# Substitutions in an antibody Fv against an Actinomycetes carrier domain-containing protein

The target is a carrier domain-containing protein from Actinomycetes.

Target sequence: MARQILGEISGRAADSIIASTRLSDLGLDSLGRLTLAVLLEERTGRPIPDHELLSVQTVDDLERLLTSSERSA

Starting Fv, with the heavy and light chains each numbered sequentially: VH: QITLKESGPTLVKPTQTLTLTCTFSGFSLSTGVYRVSWIRQPPGKALEWLASINYNGDTRNNPSLKSRLTVTKDTSKNQVVLTMTNMDPVDTATYYCARSYSLNAEFLIFEVWGQGTLVTVSS VL: DIQMTQSPSSLSTSVGDRVTITCRASQGIYLFLAWYQQKPGKAPKLLIYAASYLQSGVASRFSGSGSGTDFTFTISSLQPEDVATYFCQQNRKSPITFGQGTKLEIK

Structure prediction before any mutation:
């Protein structure tokens, strides 16, 4: 899910986005990251706390955050 | 240090076609998450979103203006061009270009704006 | 289209006062709501996005709250430089739409 959304916004194939890809390398600054988080919350129904979002630097960080949320739910 | 500037005619006669150019610096459309958008504001009235374009040339137009709008880009010059046909006095407004974020061309936020250019449509 | 209705249309108050402006969407927009400040003769400036998040460089006296259809913009202590028109904007659904604005003046 995360790589598919990131592929859509960057114009890259989802396969070309790897775990080590930094969100900043895709052009996402703090505004873009919060907008992404709000979109993900709407689609998943799970709020993403601000302090967790601030710790996300890579695609792997984002995917771990989303996987951790699923297990907690 | 992100800037955008609108240029083009300030006076247009009814039925003529308006062509405005947005020249920007400090960012590139090639990053993929940015769009350049056109927004207008008639004197004393609310802002109206017109159109947006991304690095790939994908455009979205306000359906209330339908086929009157064409947006094109020249990535090598950091320019975006708005063409609006069949101008009418009600189209008198300040026209802005802005950098916007869009995750899927729908969720636009206009974070940096040009200074705007007033276009008057009058005989 | 999602209509954005602001209240009040104009407001005159004193330096140091708390200012509250409301914005209502004609259908649910979750948190996809932004607030802009526009000084006379100038382009709008983004103040708040995602209903409650301050844009970088924006003074902490500005805040926003709400979700769904009802949103509030607050200036905790009005300053002279805050004389402007304030607009809400939804970014949940195309076409992007703006409120008509609230003109804020100092007595």
């Amino acid at each position: 899910m995360a790589r598919q959304i990131l592929g859509e916004i960057s114009g890259r194939a989802a396969d070309s986005i790897i775990a080590s890809t930094r969100l900043s390398d895709l052009g996402l600054d703090s505004l873009g990251r919060l907008t992404l988080a709000v979109l993900l919350e709407e689609r998943t129904g799970r709020p993403i706390p601000d302090h967790e979002l601030l710790s996300v630097q890579t695609v792997d960080d984002l995917e771990r955050l989303l996987t951790s949320s699923e297990r907690s739910a | 240090q992100i800037t955008l500037k609108e240029s083009g005619p300030t006076l247009v006669k009814p039925t003529q076609t308006l062509t405005l150019t947005c020249t920007f610096s400090g960012f590139s459309l090639s990053t993929g998450v940015y769009r350049v958008s056109w927004i207008r504001q008639p004197p004393g009235k609310a802002l109206e979103w017109l159109a947006s374009i991304n690095y790939n040339g994908d455009t979205r137009n306000n359906p209330s203006l339908k086929s009157r709008l064409t947006v094109t880009k020249d990535t090598s010059k950091n320019q975006v061009v708005l063409t609006m046909t069949n101008m009418d006095p009600v189209d008198t407004a300040t026209y802005y270009c802005a950098r916007s974020y869009s995750l899927n061309a729908e969720f636009l936020i206009f974070e940096v704006w040009g200074q705007g250019t007033l276009v008057t449509v009058s005989s | 289209d999602i209509q954005m209705t602001q209240s009040p249309s104009s407001l005159s108050t004193s330096v140091g006062d708390r200012v509250t402006i409301t914005c209502r969407a004609s259908q649910g927009i979750y948190l996809f709501l932004a607030w802009y400040q526009q000084k006379p003769g100038k382009a709008p400036k983004l103040l708040i996005y995602a209903a409650s998040y301050l844009q970088s460089g924006v003074a902490s006296r500005f805040s926003g709250s709400g979700s769904g259809t009802d949103f509030t913009f607050t200036i905790s202590s009005l300053q002279p430089e805050d004389v402007a028109t304030y607009f809400c904007q939804q970014n949940r659904k195309s076409p992007i739409t703006f409120g008509q604005g609230t003109k804020l003046e100092i007595k």

All structures and binding outcomes here come from computed models of the complex, not from measurement.

1. When you put heavy E106Q into the binder, predicted affinity for the target holds. The substitution removes a negative charge from CDR-H3 while keeping the size of the side chain. The Fv cannot be placed reliably on the target with either Glu106 or Gln106, so there are no contacts to explain the result. The starting Fv remains the working design.

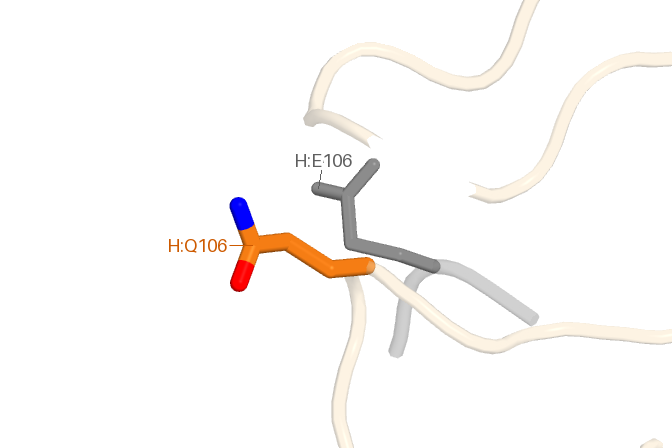
Heavy E106Q, with the old side chain in gray and the new one in orange; target residues, blue in close-ups, are too far away to be drawn here. The close-ups each come from a single predicted structure, whose polar contacts are dashed; the text follows the consensus of the predictions, so the two can differ.

2. Heavy Y101E appears to impair predicted binding to the target. An aromatic side chain in CDR-H3 gives way to a smaller, negatively charged one. Neither version settles into a trustworthy position on the target, so contacts offer no explanation, though the result suggests that a carboxylate is unwelcome here. The working design keeps Tyr101.

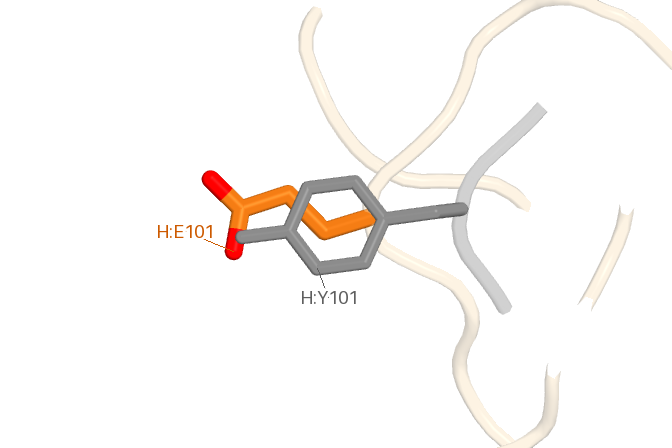
Heavy Y101E, with the old binder laid onto the new pose and no target residue near enough to be drawn.

3. The computed verdict on heavy Y101F is greatly improved binding. With Tyr101 the complex has no well-defined arrangement; with Phe101 it has one, and the ring lies against target Leu28, Leu31, Gly32 and Thr35. These form a mostly nonpolar patch where a loop runs into a helix, and the glycine leaves room for a side chain to come close. Only a hydroxyl has been removed, so the likely reason is that the patch prefers hydrocarbon to a polar group, which also fits the result with glutamate. Y101F enters the working design.

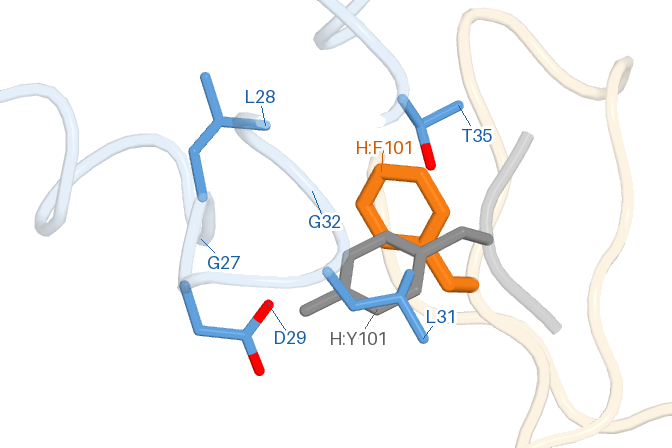
Heavy Y101F with target Gly27, Leu28, Asp29, Leu31, Gly32 and Thr35.

4. When you put heavy G32A+V33Q into the binder, predicted affinity falls sharply. In the working design these CDR-H1 residues both meet the target: Gly32 grazes target Ser10, and Val33 rests on target Gly27. After the change, the Fv no longer has a reliable placement. Alanine restricts a backbone that glycine leaves flexible, and glutamine is longer and more polar than valine, so either could upset a close fit. This step cannot separate their effects, and both are dropped.

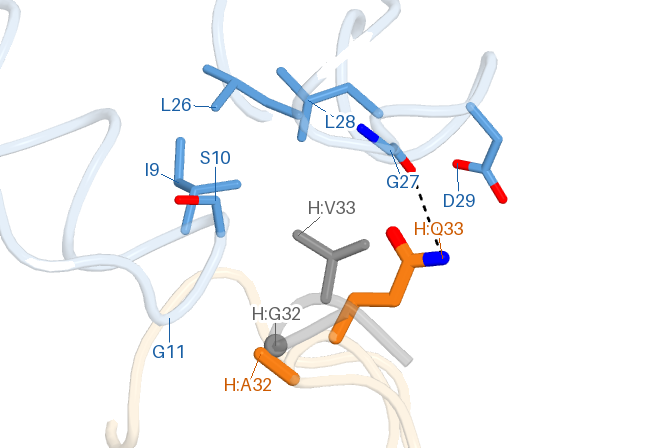
Heavy G32A+V33Q with target Ile9 to Gly11 and Leu26 to Asp29.

5. Heavy Y34R appears to improve binding in the model. Tyr34, in CDR-H1, only brushes target Gly27, whereas Arg34 donates a hydrogen bond to the backbone of that glycine and forms a salt bridge with target Asp29. Contacts also appear elsewhere: heavy Thr31 settles against target Leu26 and Gly27, and light Arg92 against target Glu42. Arginine is a reasonable partner for an acidic loop, but new bonds do not by themselves establish the cause of a gain. Removing a bulky, little-used ring may also let the Fv sit better. Y34R is carried forward.

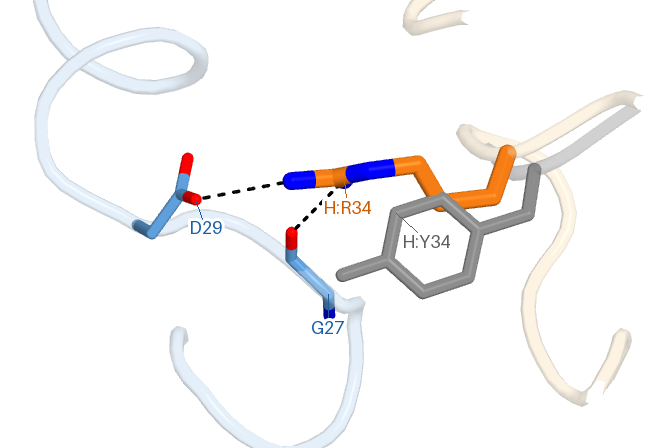
Heavy Y34R with target Gly27 and Asp29.

6. The predicted verdict on heavy L103T is much reduced binding. Leu103, in CDR-H3, spans target Ile9 and Thr35, while Thr103 reaches only Ile9. Next door, heavy Asn104 loses both its packing against target Ile9 and its backbone-to-backbone hydrogen bond with that residue, and light Arg92 loses its packing against target Glu42. A new contact between heavy Val33 and target Ile9 does not compensate. Threonine is probably too short and polar to fill this hydrophobic space and hold the loop in place. The working design keeps Leu103.

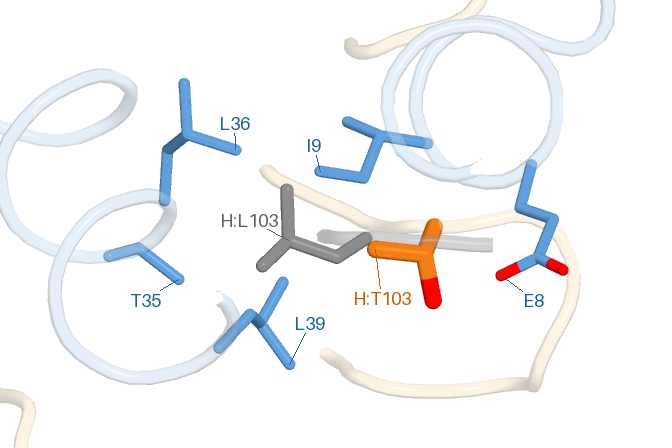
Heavy L103T with target Glu8, Ile9, Thr35, Leu36 and Leu39.

7. When you put heavy F107R+E111K into the binder, modelled affinity drops steeply. Beforehand, Phe107 in CDR-H3 leans on target Leu39, and Glu111 in the same loop sits near the like charge of target Asp29. Afterward, no dependable arrangement of the complex emerges. Reversing the charge next to an aspartate looks helpful on paper, but the pair also replaces a hydrophobic partner of a leucine with a charged group. That loss is a plausible cause, although neither substitution is tested alone. Neither is kept.

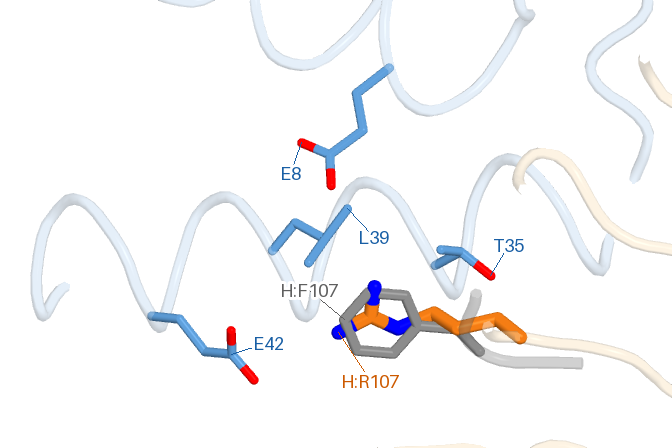
Heavy F107R with target Glu8, Thr35, Leu39 and Glu42.

8. Heavy L103F + light L31K appears to improve predicted binding. Heavy Phe103 keeps the contacts that leucine makes with target Ile9 and Thr35 and extends to target Leu36 and Leu39. In CDR-L1, light Leu31 lies against target Val38, and Lys31 exchanges that contact for a salt bridge with target Glu41. Heavy Asn104 loses its packing against target Glu8 and Ile9 but retains its backbone hydrogen bond. Fuller coverage of the hydrophobic surface, the new charge pair or both could account for the gain, so neither substitution takes the credit alone. Both join the working design.

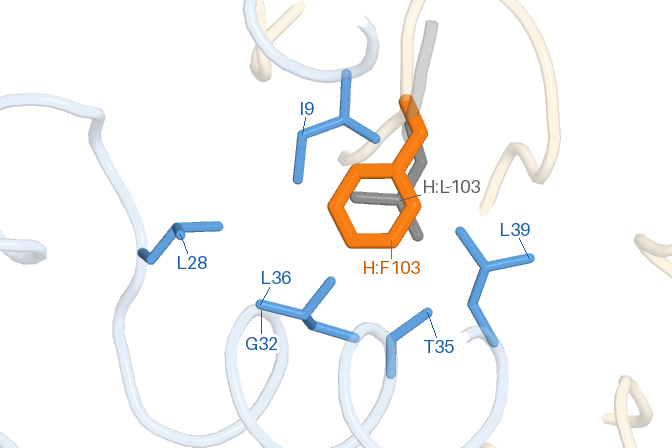
Heavy L103F with target Ile9, Leu28, Gly32, Thr35, Leu36 and Leu39.

9. The computed verdict on heavy S30D is unchanged binding. This CDR-H1 position makes no lasting contact with the target as either serine or aspartate, so the added negative charge presumably has little to attract or repel. The working design keeps Ser30.

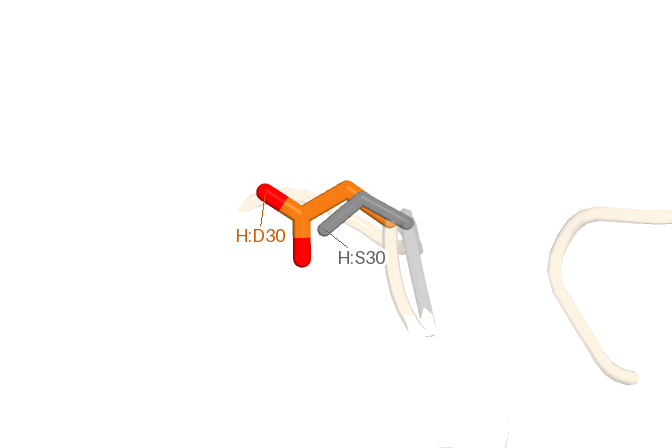
Heavy S30D, with no target residue near enough to be drawn.

10. When you put heavy V33N into the binder, predicted affinity falls. Val33 fits against target Ser10 and Gly27. Asn33 stays on Gly27 and adds a hydrogen bond to the backbone of target Leu26, but gives up Ser10. Elsewhere, heavy Phe101 loses contact with target Leu28, and heavy Glu111 comes against target Leu31. A polar amide must shed water to enter an interface, and its hydrogen bond may not repay that cost and the disturbed packing. Val33 stays.

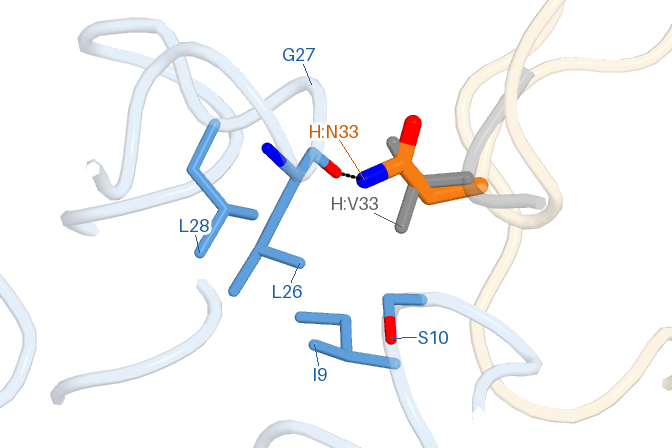
Heavy V33N with target Ile9, Ser10, Leu26, Gly27 and Leu28.

11. Heavy F101L appears to have no real effect on modelled binding. Leu101 covers target Leu31, Gly32 and Thr35 as the phenylalanine does, but misses target Leu28. Heavy Phe103 now reaches target Leu28 and Gly32, and heavy Val33 picks up target Ile9, which may make up the difference. Taken with the tyrosine and glutamate results, this suggests that the position needs a nonpolar side chain but not necessarily a ring, at least with Phe103 nearby. The working design keeps Phe101.

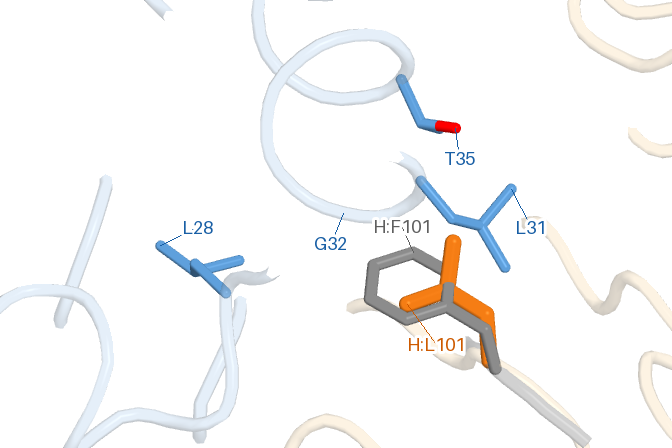
Heavy F101L with target Leu28, Leu31, Gly32 and Thr35.

12. The predicted verdict on light Y49I is reduced binding. This framework residue touches target Leu31 and Leu34 whether it is tyrosine or isoleucine. The variant even adds contacts, from heavy Phe103 to target Leu28 and from heavy Glu111 to target Leu31, so the contacts do not explain the decline. One possibility is that a broad, flat ring covers the leucines better than a short, branched side chain. Light Tyr49 is retained.

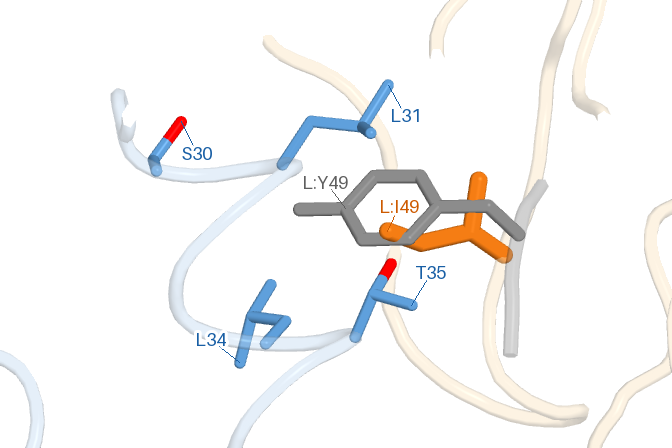
Light Y49I with target Ser30, Leu31, Leu34 and Thr35.

13. When you put heavy T31F into the binder, computed affinity stays about level. Thr31, in CDR-H1, rests on target Leu26 and Gly27, and the larger Phe31 also reaches target Asp25. At the same time, heavy Arg34 loses its hydrogen bond to target Gly27 and its salt bridge with target Asp29. The gain and the losses may cancel, or none of them may matter much. The working design keeps Thr31.

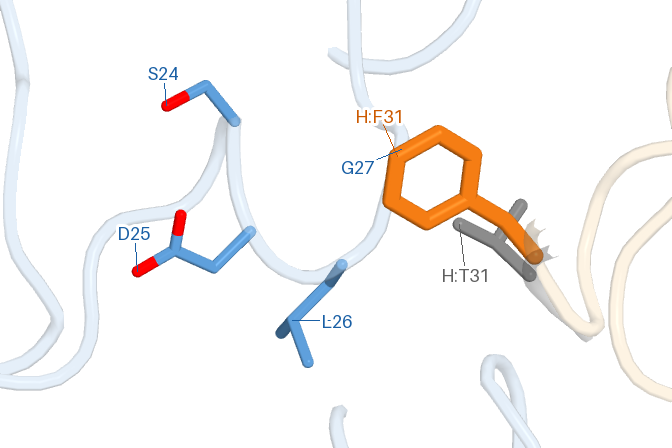
Heavy T31F with target Ser24, Asp25, Leu26 and Gly27.

14. Heavy R34L appears to leave predicted binding unchanged. The hydrogen bond to target Gly27 and the salt bridge with target Asp29 disappear, and Leu34 makes no consistent contact in their place. Those polar bonds therefore seem to contribute little on balance. The gain in step 5 may owe more to removing tyrosine than to adding arginine, although the rest of the binder has changed since then. Arg34 stays in the working design.

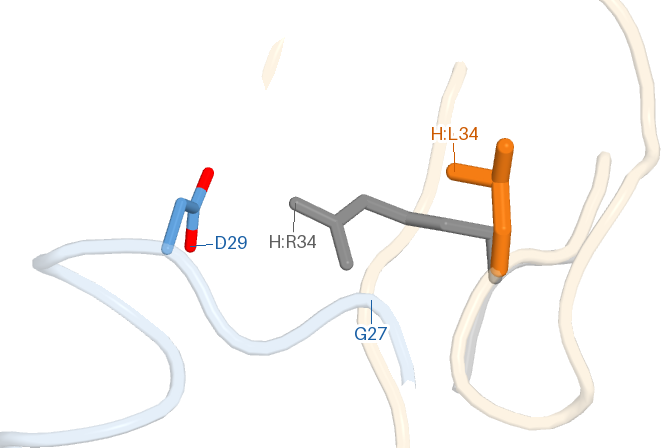
Heavy R34L with target Gly27 and Asp29.

15. The modelled verdict on light S52K is unchanged binding. Neither serine nor lysine at this CDR-L2 position holds a contact with the target. The target has many acidic residues, but a positive charge probably adds little unless it is placed near one. The substitution is not carried forward.

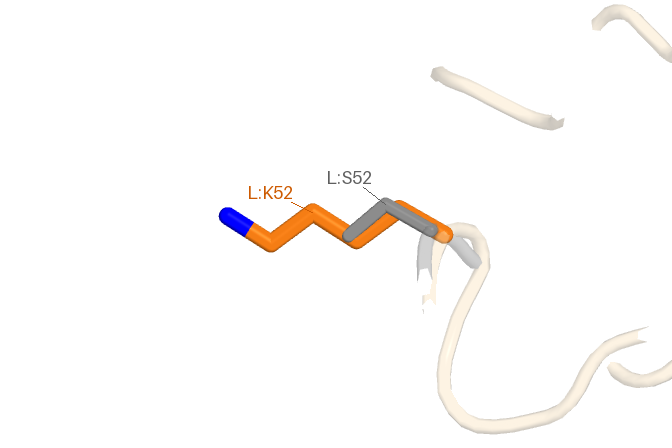
Light S52K, with no target residue near enough to be drawn.

The best design overall is the working design from step 8, which carries heavy Y34R+Y101F+L103F and light L31K. It is predicted to bind far better than the starting Fv, with moderate confidence in the modelled interface.

Final sequence: VH: QITLKESGPTLVKPTQTLTLTCTFSGFSLSTGVRRVSWIRQPPGKALEWLASINYNGDTRNNPSLKSRLTVTKDTSKNQVVLTMTNMDPVDTATYYCARSFSFNAEFLIFEVWGQGTLVTVSS VL: DIQMTQSPSSLSTSVGDRVTITCRASQGIYKFLAWYQQKPGKAPKLLIYAASYLQSGVASRFSGSGSGTDFTFTISSLQPEDVATYFCQQNRKSPITFGQGTKLEIK

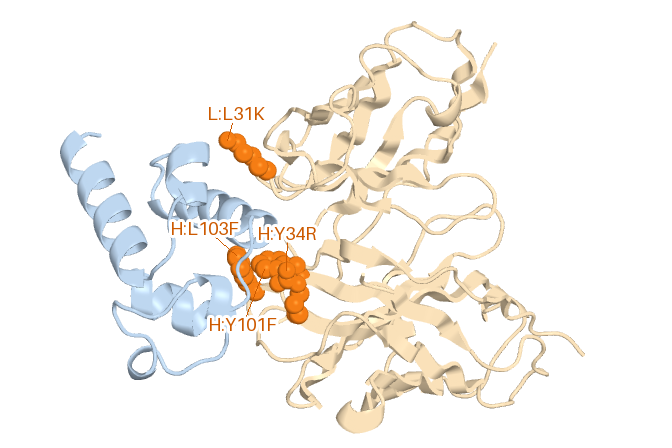
The whole final complex, with the target in pale blue, the binder in pale orange and the side chains that differ from the start as orange spheres.

The predictions favor, above all, a binder that lays nonpolar CDR-H3 side chains over the surface formed by target Ile9, Leu28 and the helix face from Leu31 to Leu39. Heavy position 101 does well with phenylalanine or leucine and poorly with tyrosine or glutamate. Heavy position 103 suits a large hydrophobic residue, either leucine or phenylalanine, the latter tested only alongside light L31K. Heavy Phe107 and Ile109 extend this cover to target Leu39 and Leu31, respectively, and the backbone of heavy Asn104 forms a hydrogen bond with that of target Ile9.

Around target Gly27, the predictions favor the compact, nonpolar valine at heavy position 33. Heavy position 31 accepts threonine or phenylalanine. At heavy position 34, arginine does better than tyrosine and leucine does about as well as arginine, so the salt bridge with target Asp29 seems optional.

In the light chain, tyrosine is favored over isoleucine at position 49, against target Leu31 and Leu34. Light Tyr30, Phe32 and Tyr53 add aromatic contacts along the same helix, while light Lys31 and Arg92 pair with target Glu41 and Glu42, respectively, though none of these is tested on its own.

The changes to avoid are polar or charged side chains at heavy positions 33, 101 and 103, and the heavy pairs G32A+V33Q and F107R+E111K. Charges added away from the contact surface, as at heavy position 30 and light position 52, bring no predicted benefit.